# Tuning a minibinder against a bacterial ERF family protein

The target was a bacterial ERF family protein: MSEIIKVLSTIQQKIKAKKDAKNKFAKYEYRTIESILENYKKASEGLETTLTFSEKILCDFDGKIILEATAILQKANESISSNAIVEIDYNHKGMSKEQIWGTASTYAKKRAVSSLLCLDDSEDDPDSLDNDENPNSNSLVDEIKNLAKINNVAIEQILKCEKLKSLENAKPEQLHKILDNLRS

The starting minibinder was: VTIEFTLSELAELRISLTMRALMLVAEMDKTHKDESKADYFAYLYEQFNKTERLHRKVSAAYKEAAQ

All structures and binding effects described here come from computation rather than experiment.

## 1. Ala60→Arg

Ala60, on the binder's second helix, had no lasting contact with the target. The Ala60→Arg mutation was predicted to be affinity-neutral. Arginine found no steady partner either, so its extra length and charge probably added little. The starting design was retained.

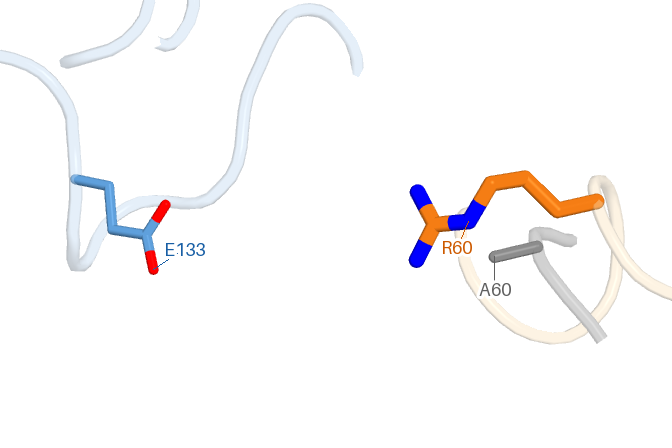
Ala60→Arg, with the old side chain in gray, the new one in orange and target residue Glu133 in blue. Each close-up shows one of several predicted models, with close polar atoms joined by dashes; a bond that most other predictions lack is treated as absent in the text.

## 2. Ala38→Glu

Ala38, also on the binder's second helix, likewise lacked a regular target partner. The modeled complex suggested that Ala38→Glu did not change binding, and it was set aside. In a shifted pose, the glutamate lay against target Lys24 and Phe25 and formed salt bridges with Lys24 and Lys27. Exposed charge pairs often barely repay the cost of displacing water, which may explain the result.

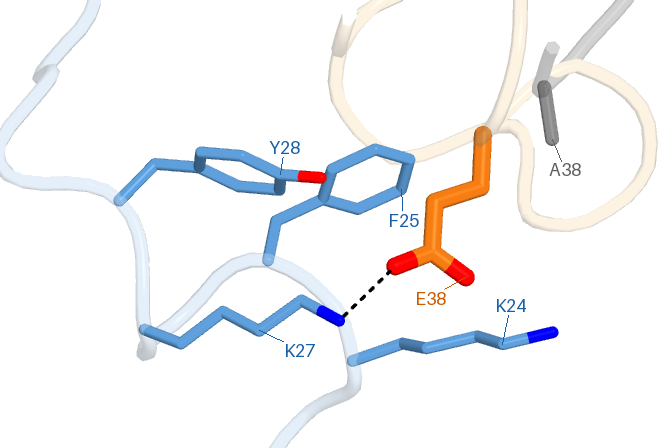
Ala38→Glu with target residues Lys24, Phe25, Lys27 and Tyr28.

## 3. Phe48→Trp

Binder Phe48, on the second helix, rested against target Tyr107. With Phe48→Trp, the binder was predicted to hold the target about as tightly. Tryptophan hydrogen-bonded to Tyr107. Elsewhere, binder Thr18 engaged target Glu87 and binder Glu52 paired with target Arg111, while binder Ile15 lost target Ile88. These changes may have balanced out, and phenylalanine stayed.

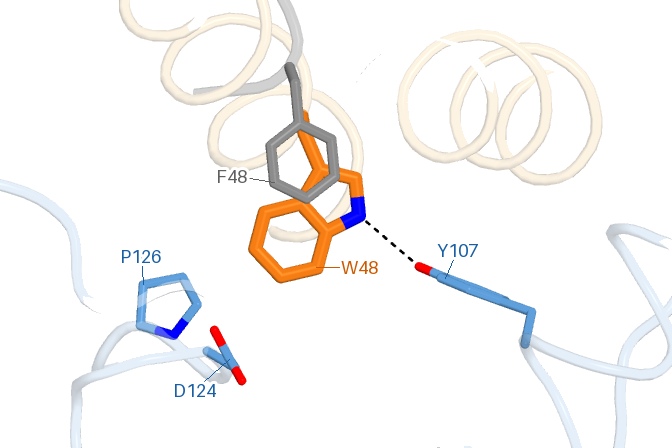
Phe48→Trp with target residues Tyr107, Asp124 and Pro126.

## 4. Ala42→Met

Ala42, on the binder's second helix, touched target Tyr28. In the computed complex, Ala42→Met was an affinity-neutral change and was not kept. Methionine met the same tyrosine, the binder shifted, and its Ile15 lost contact with target Ile88. The longer side chain apparently reached nothing new.

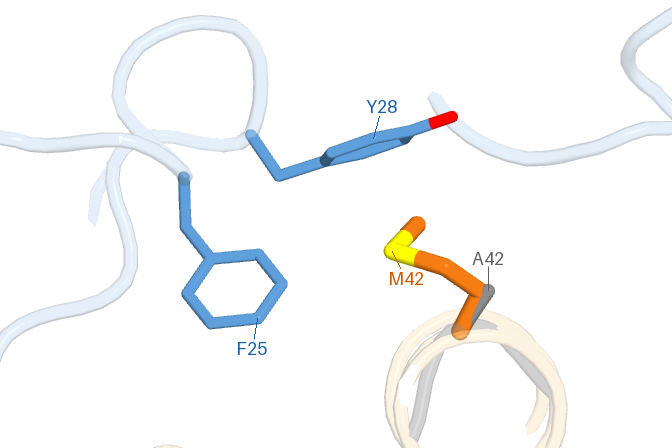
Ala42→Met with target Phe25 and Tyr28, the old binder overlaid on the new pose.

## 5. Val25→Phe

Val25, on the binder's first helix, sat against target Tyr107. The model suggested that Val25→Phe tightened binding, and this candidate became the best design so far.

Phenylalanine kept the Tyr107 contact and also reached Thr106 and Lys110 on the same target helix. Its broad ring probably covered surface that the short valine had left open, including the nonpolar stem of the lysine. The gain came even though binder Leu22 lost target Met95 and binder Asp29 lay near the like-charged target Glu34.

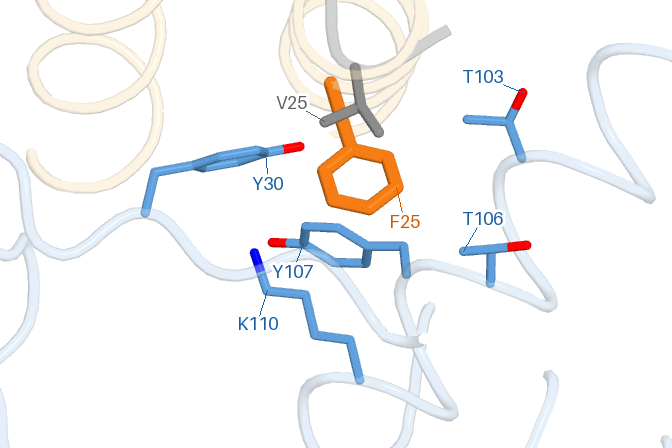
Val25→Phe with target residues Tyr30, Thr103, Thr106, Tyr107 and Lys110.

## 6. Thr31→Leu

Binder Thr31, on the first helix, only grazed target Phe25. With Thr31→Leu, the modeled binder appeared to bind about as tightly as the best design so far. Leucine also just brushed that ring, suggesting that the position was too peripheral to benefit from a larger nonpolar group. Threonine was retained.

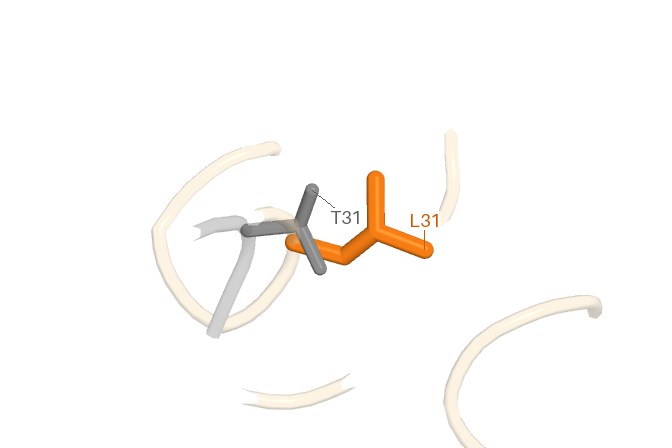
Thr31→Leu, with no target residue near enough to be drawn.

## 7. Phe41→Tyr

Phe41, on the binder's second helix, nestled against target Phe25 and Tyr30. Phe41→Tyr was predicted to reduce affinity and was dropped.

Tyrosine kept Tyr30 but lost Phe25 as the pose moved. Binder Tyr45 also lost its hydrogen bond to the backbone of target Tyr28. New contacts, from binder Glu46 to target Tyr28 and from binder Leu22 to target Met95, did not compensate. The added hydroxyl, which needs both room and a polar partner, may have fitted poorly among these rings.

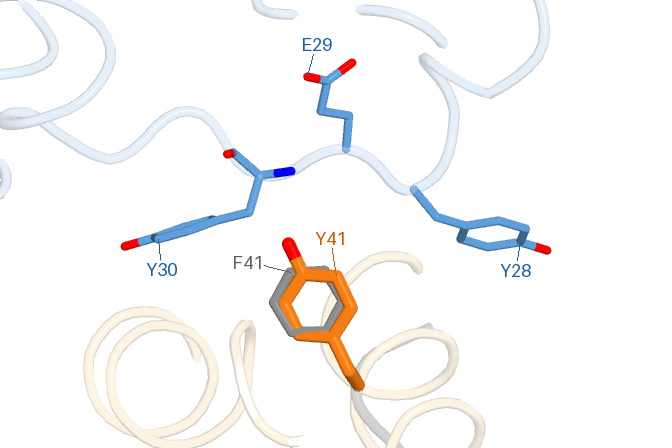
Phe41→Tyr with target Tyr28, Glu29 and Tyr30, the old binder overlaid on the new pose.

## 8. Thr18→Ser

Thr18, on the binder's first helix, made only glancing contact with target Val86, Glu87 and Ile88. The modeled complex suggested that Thr18→Ser strengthened binding, so it was carried forward alongside Phe25.

Serine settled against Glu87 and hydrogen-bonded to both its backbone and its side chain. The pose shifted, adding packing between binder Arg14 and target Glu87, binder Leu22 and target Val86, and binder Met23 and target His92. Removing threonine's methyl group while keeping the hydroxyl plausibly let the helix fit more closely against this target strand.

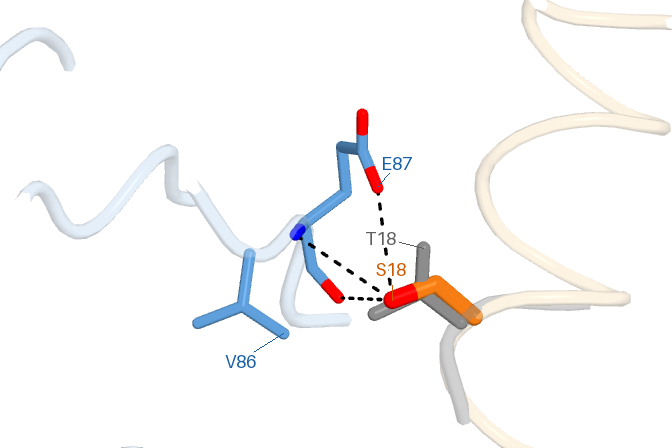
Thr18→Ser with target Val86 and Glu87, the old binder overlaid on the new pose.

## 9. Leu22→Met

Binder Leu22, on the first helix, lay among target Val86, Thr103, Ala104 and Tyr107. With Leu22→Met, the binder was expected to bind about as tightly, and leucine stayed. Methionine kept all these partners except Thr103. Binder Ala21 gained contact with Tyr107, while binder Ser18 lost its bond to the side chain of target Glu87. A flexible nonpolar residue of similar size seemed an adequate substitute.

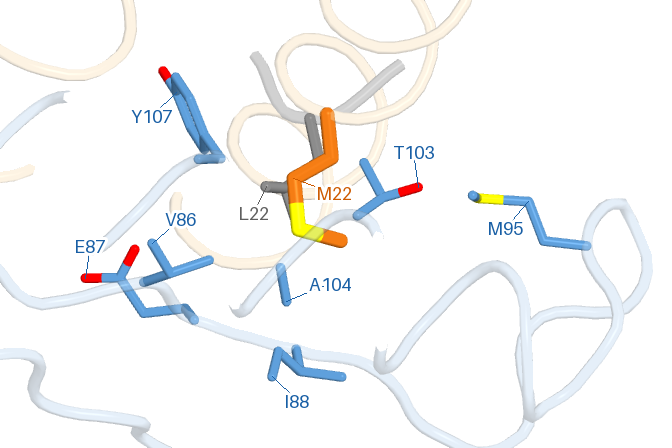
Leu22→Met with target residues including Val86, Thr103, Ala104 and Tyr107.

## 10. Arg14→His

Arg14, on the binder's first helix, lay against target Glu87 and formed a salt bridge with it. Arg14→His was computed to be an affinity-reducing change and was discarded. Histidine still touched Glu87 and hydrogen-bonded to it, but the salt bridge was gone. Shorter and mostly uncharged at neutral pH, it probably could not replace arginine's attraction to the carboxylate.

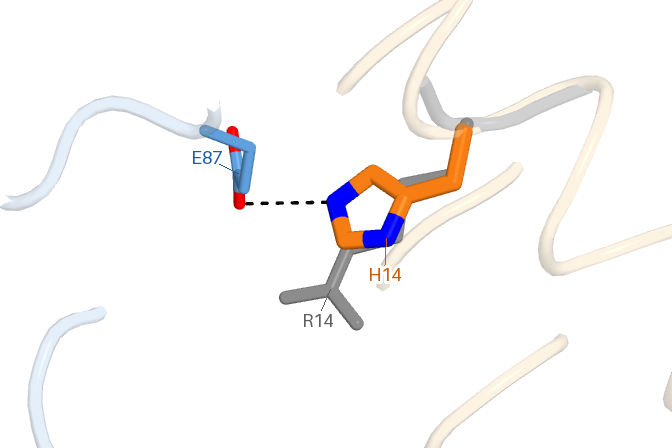
Arg14→His with target Glu87, the old binder overlaid on the new pose.

## 11. Asp39→Asn

Asp39, on the binder's second helix, had no consistent target contact. The model suggested that Asp39→Asn left binding essentially unchanged, and it was not adopted. Asparagine was equally unengaged, so the charge here probably mattered little.

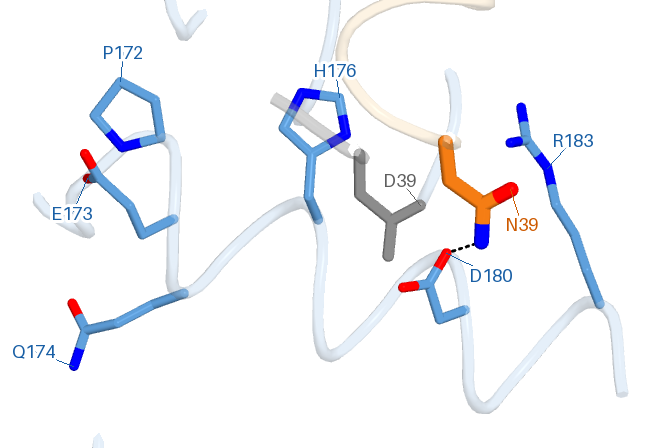
Asp39→Asn with target residues including Pro172, Glu173, Gln174 and His176.

## 12. Lys50→Asn

Binder Lys50, further along the second helix, held no stable contact with the target. With Lys50→Asn, the binder appeared to bind just as tightly in the model. The pose moved, but asparagine gained no partner, and the contacts did not explain the movement. Lysine remained.

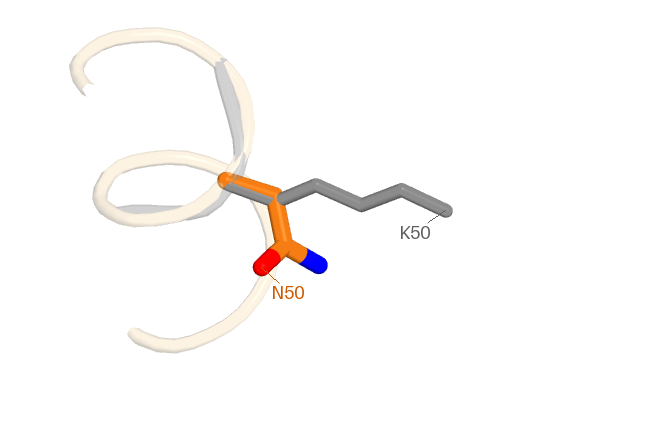
Lys50→Asn, with the old binder overlaid on the new pose and no target residue close enough to show.

## 13. Gln47→Glu

Gln47, on the same binder helix, had no persistent target partner. Gln47→Glu was predicted to be neutral for affinity and was left out. Glutamate made no steady contact either. Binder Tyr45 lost its hydrogen bond to the backbone of target Tyr28, which suggests that losing this bond was not enough to explain the Phe41→Tyr result.

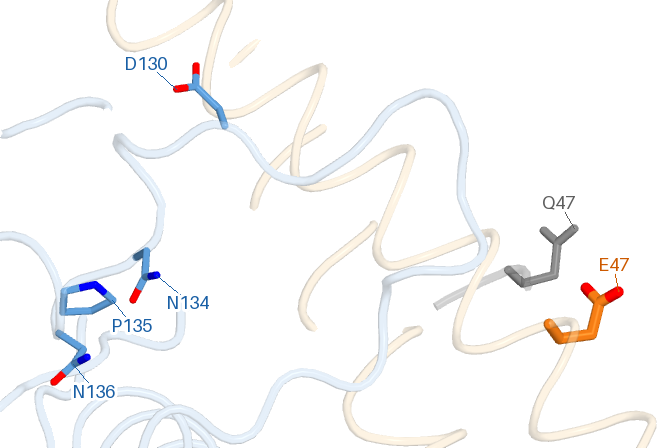
Gln47→Glu with target residues Asp130, Asn134, Pro135 and Asn136.

## 14. Glu52→Leu

Glu52, on the binder's second helix, hydrogen-bonded to target Tyr107 and formed a salt bridge with target Arg111. Modeling suggested that Glu52→Leu greatly loosened binding relative to the best design so far, and glutamate was kept.

The candidate could not be placed reliably on the target, so its contacts were unknown. Leucine's side chain can form neither polar interaction, and their loss is the likely cause.

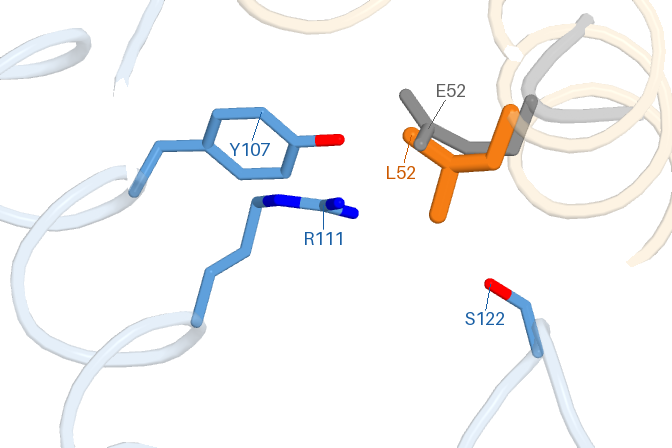
Glu52→Leu with target Tyr107, Arg111 and Ser122, the variant overlaid on the earlier design's pose.

## 15. Arg20→Gln

Arg20, on the binder's first helix, did not regularly touch the target. With Arg20→Gln, the binder was predicted to bind about equally well, and the mutation was not kept. Glutamine also stayed free of the target. Unlike Arg14, this arginine had no salt bridge across the interface to lose, which probably made it replaceable.

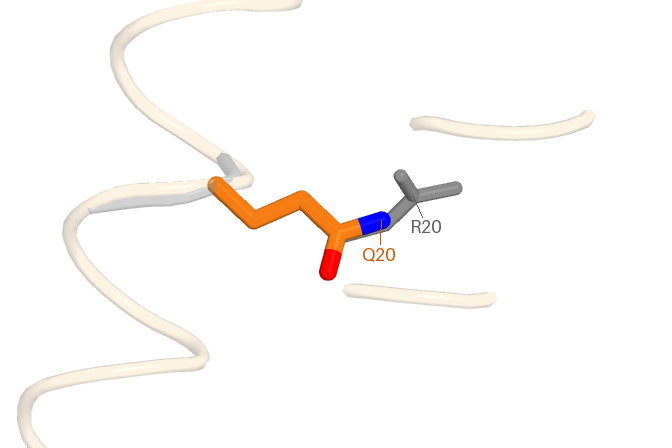
Arg20→Gln, with the old binder overlaid on the new pose and no target residue within drawing range.

## 16. Glu35→Gln

Glu35, in the loop between the binder's helices, leaned on target Lys24. In the computed complex, Glu35→Gln was affinity-neutral, and glutamate stayed. The similarly shaped glutamine preserved the contact, which apparently did not require a negative charge.

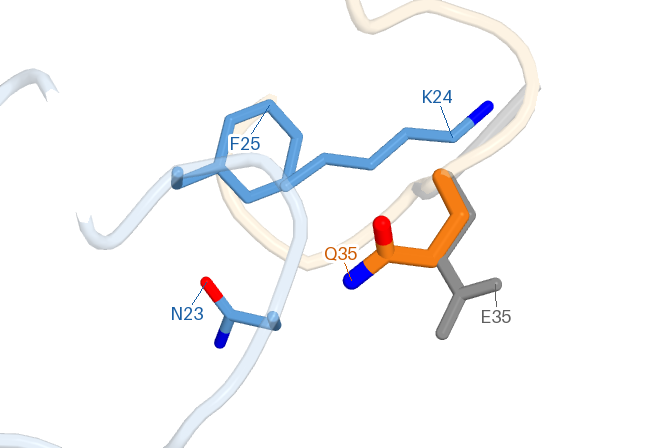
Glu35→Gln with target Asn23, Lys24 and Phe25, the old binder overlaid on the new pose.

## 17. Leu22→Glu

Leu22, on the binder's first helix, still occupied the patch formed by target Val86, Thr103, Ala104 and Tyr107. The model suggested that Leu22→Glu weakened binding severely, and it was rejected.

No dependable pose emerged from which to read new contacts. Since methionine had been tolerated, the likely problem was charge: a carboxylate is costly to pull out of water and bury against a largely nonpolar surface.

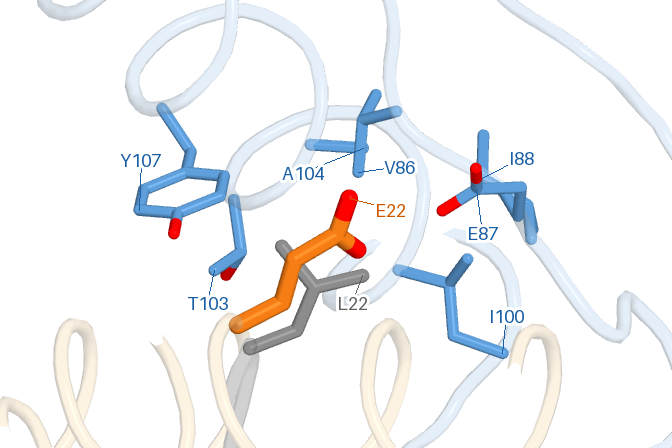
Leu22→Glu with target residues including Val86, Thr103, Ala104 and Tyr107, the variant overlaid on the earlier design's pose.

## 18. Ala21→Ile

Ala21, on the binder's first helix, scarcely reached target Tyr107. With Ala21→Ile, the binder was predicted to bind more tightly, and the mutation was kept.

In a shifted pose, isoleucine pressed against Tyr107, probably covering more of the ring than alanine's methyl could. Binder Ser18 lost its hydrogen bond to the side chain of target Glu87 but kept the backbone one, so the side-chain bond seemed dispensable.

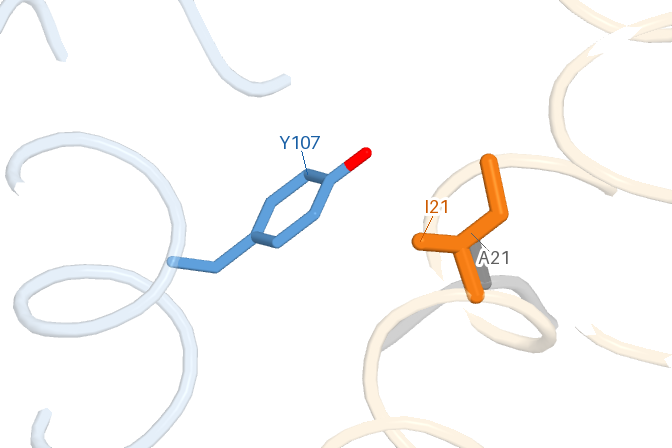
Ala21→Ile with target residue Tyr107.

## The resulting design

The best design overall combined Thr18→Ser + Ala21→Ile + Val25→Phe. Its interface was modeled with confidence, and its predicted binding was far better than that of the starting design.

Its sequence was: VTIEFTLSELAELRISLSMRILMLFAEMDKTHKDESKADYFAYLYEQFNKTERLHRKVSAAYKEAAQ

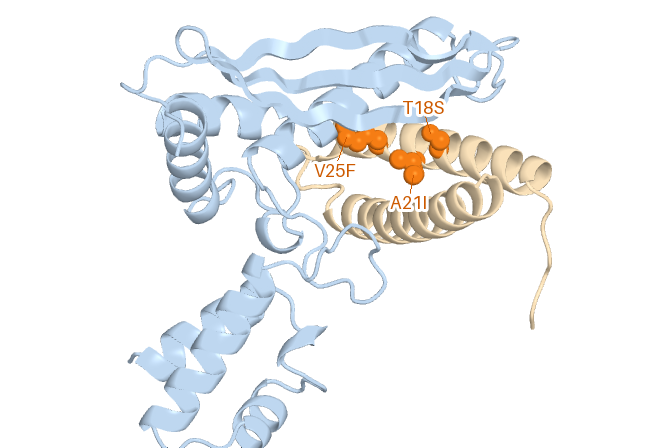
The whole final complex, with the target in pale blue, the binder in pale orange and the side chains that differ from the start as orange spheres.

## What this target wants from a binder

The predictions favored nonpolar coverage of the target helix around Tyr107. On the binder, that meant isoleucine at 21, leucine or methionine at 22 and phenylalanine at 25, with either phenylalanine or tryptophan at 48. They also favored a polar partner beside this patch, binder Glu52, which could bond to the same tyrosine.

Along the target strand bearing Glu87, the models preferred a positively charged arginine at binder position 14 and a small serine at 18 that could reach the backbone. Against the target's aromatic Phe25, Tyr28 and Tyr30, they preferred phenylalanine at binder position 41. Binder Ile15, Met19 and Tyr45 also lined the interface, although their preferences went untested.

The predictions argued against a negative charge at binder position 22, a hydroxyl on the ring at 41, and giving up the charged side chains at 14 or 52. Mutating positions that lacked target contacts brought no computed benefit, even when new salt bridges formed. The predicted gains came from refining the fit of residues already at or just touching the target surface.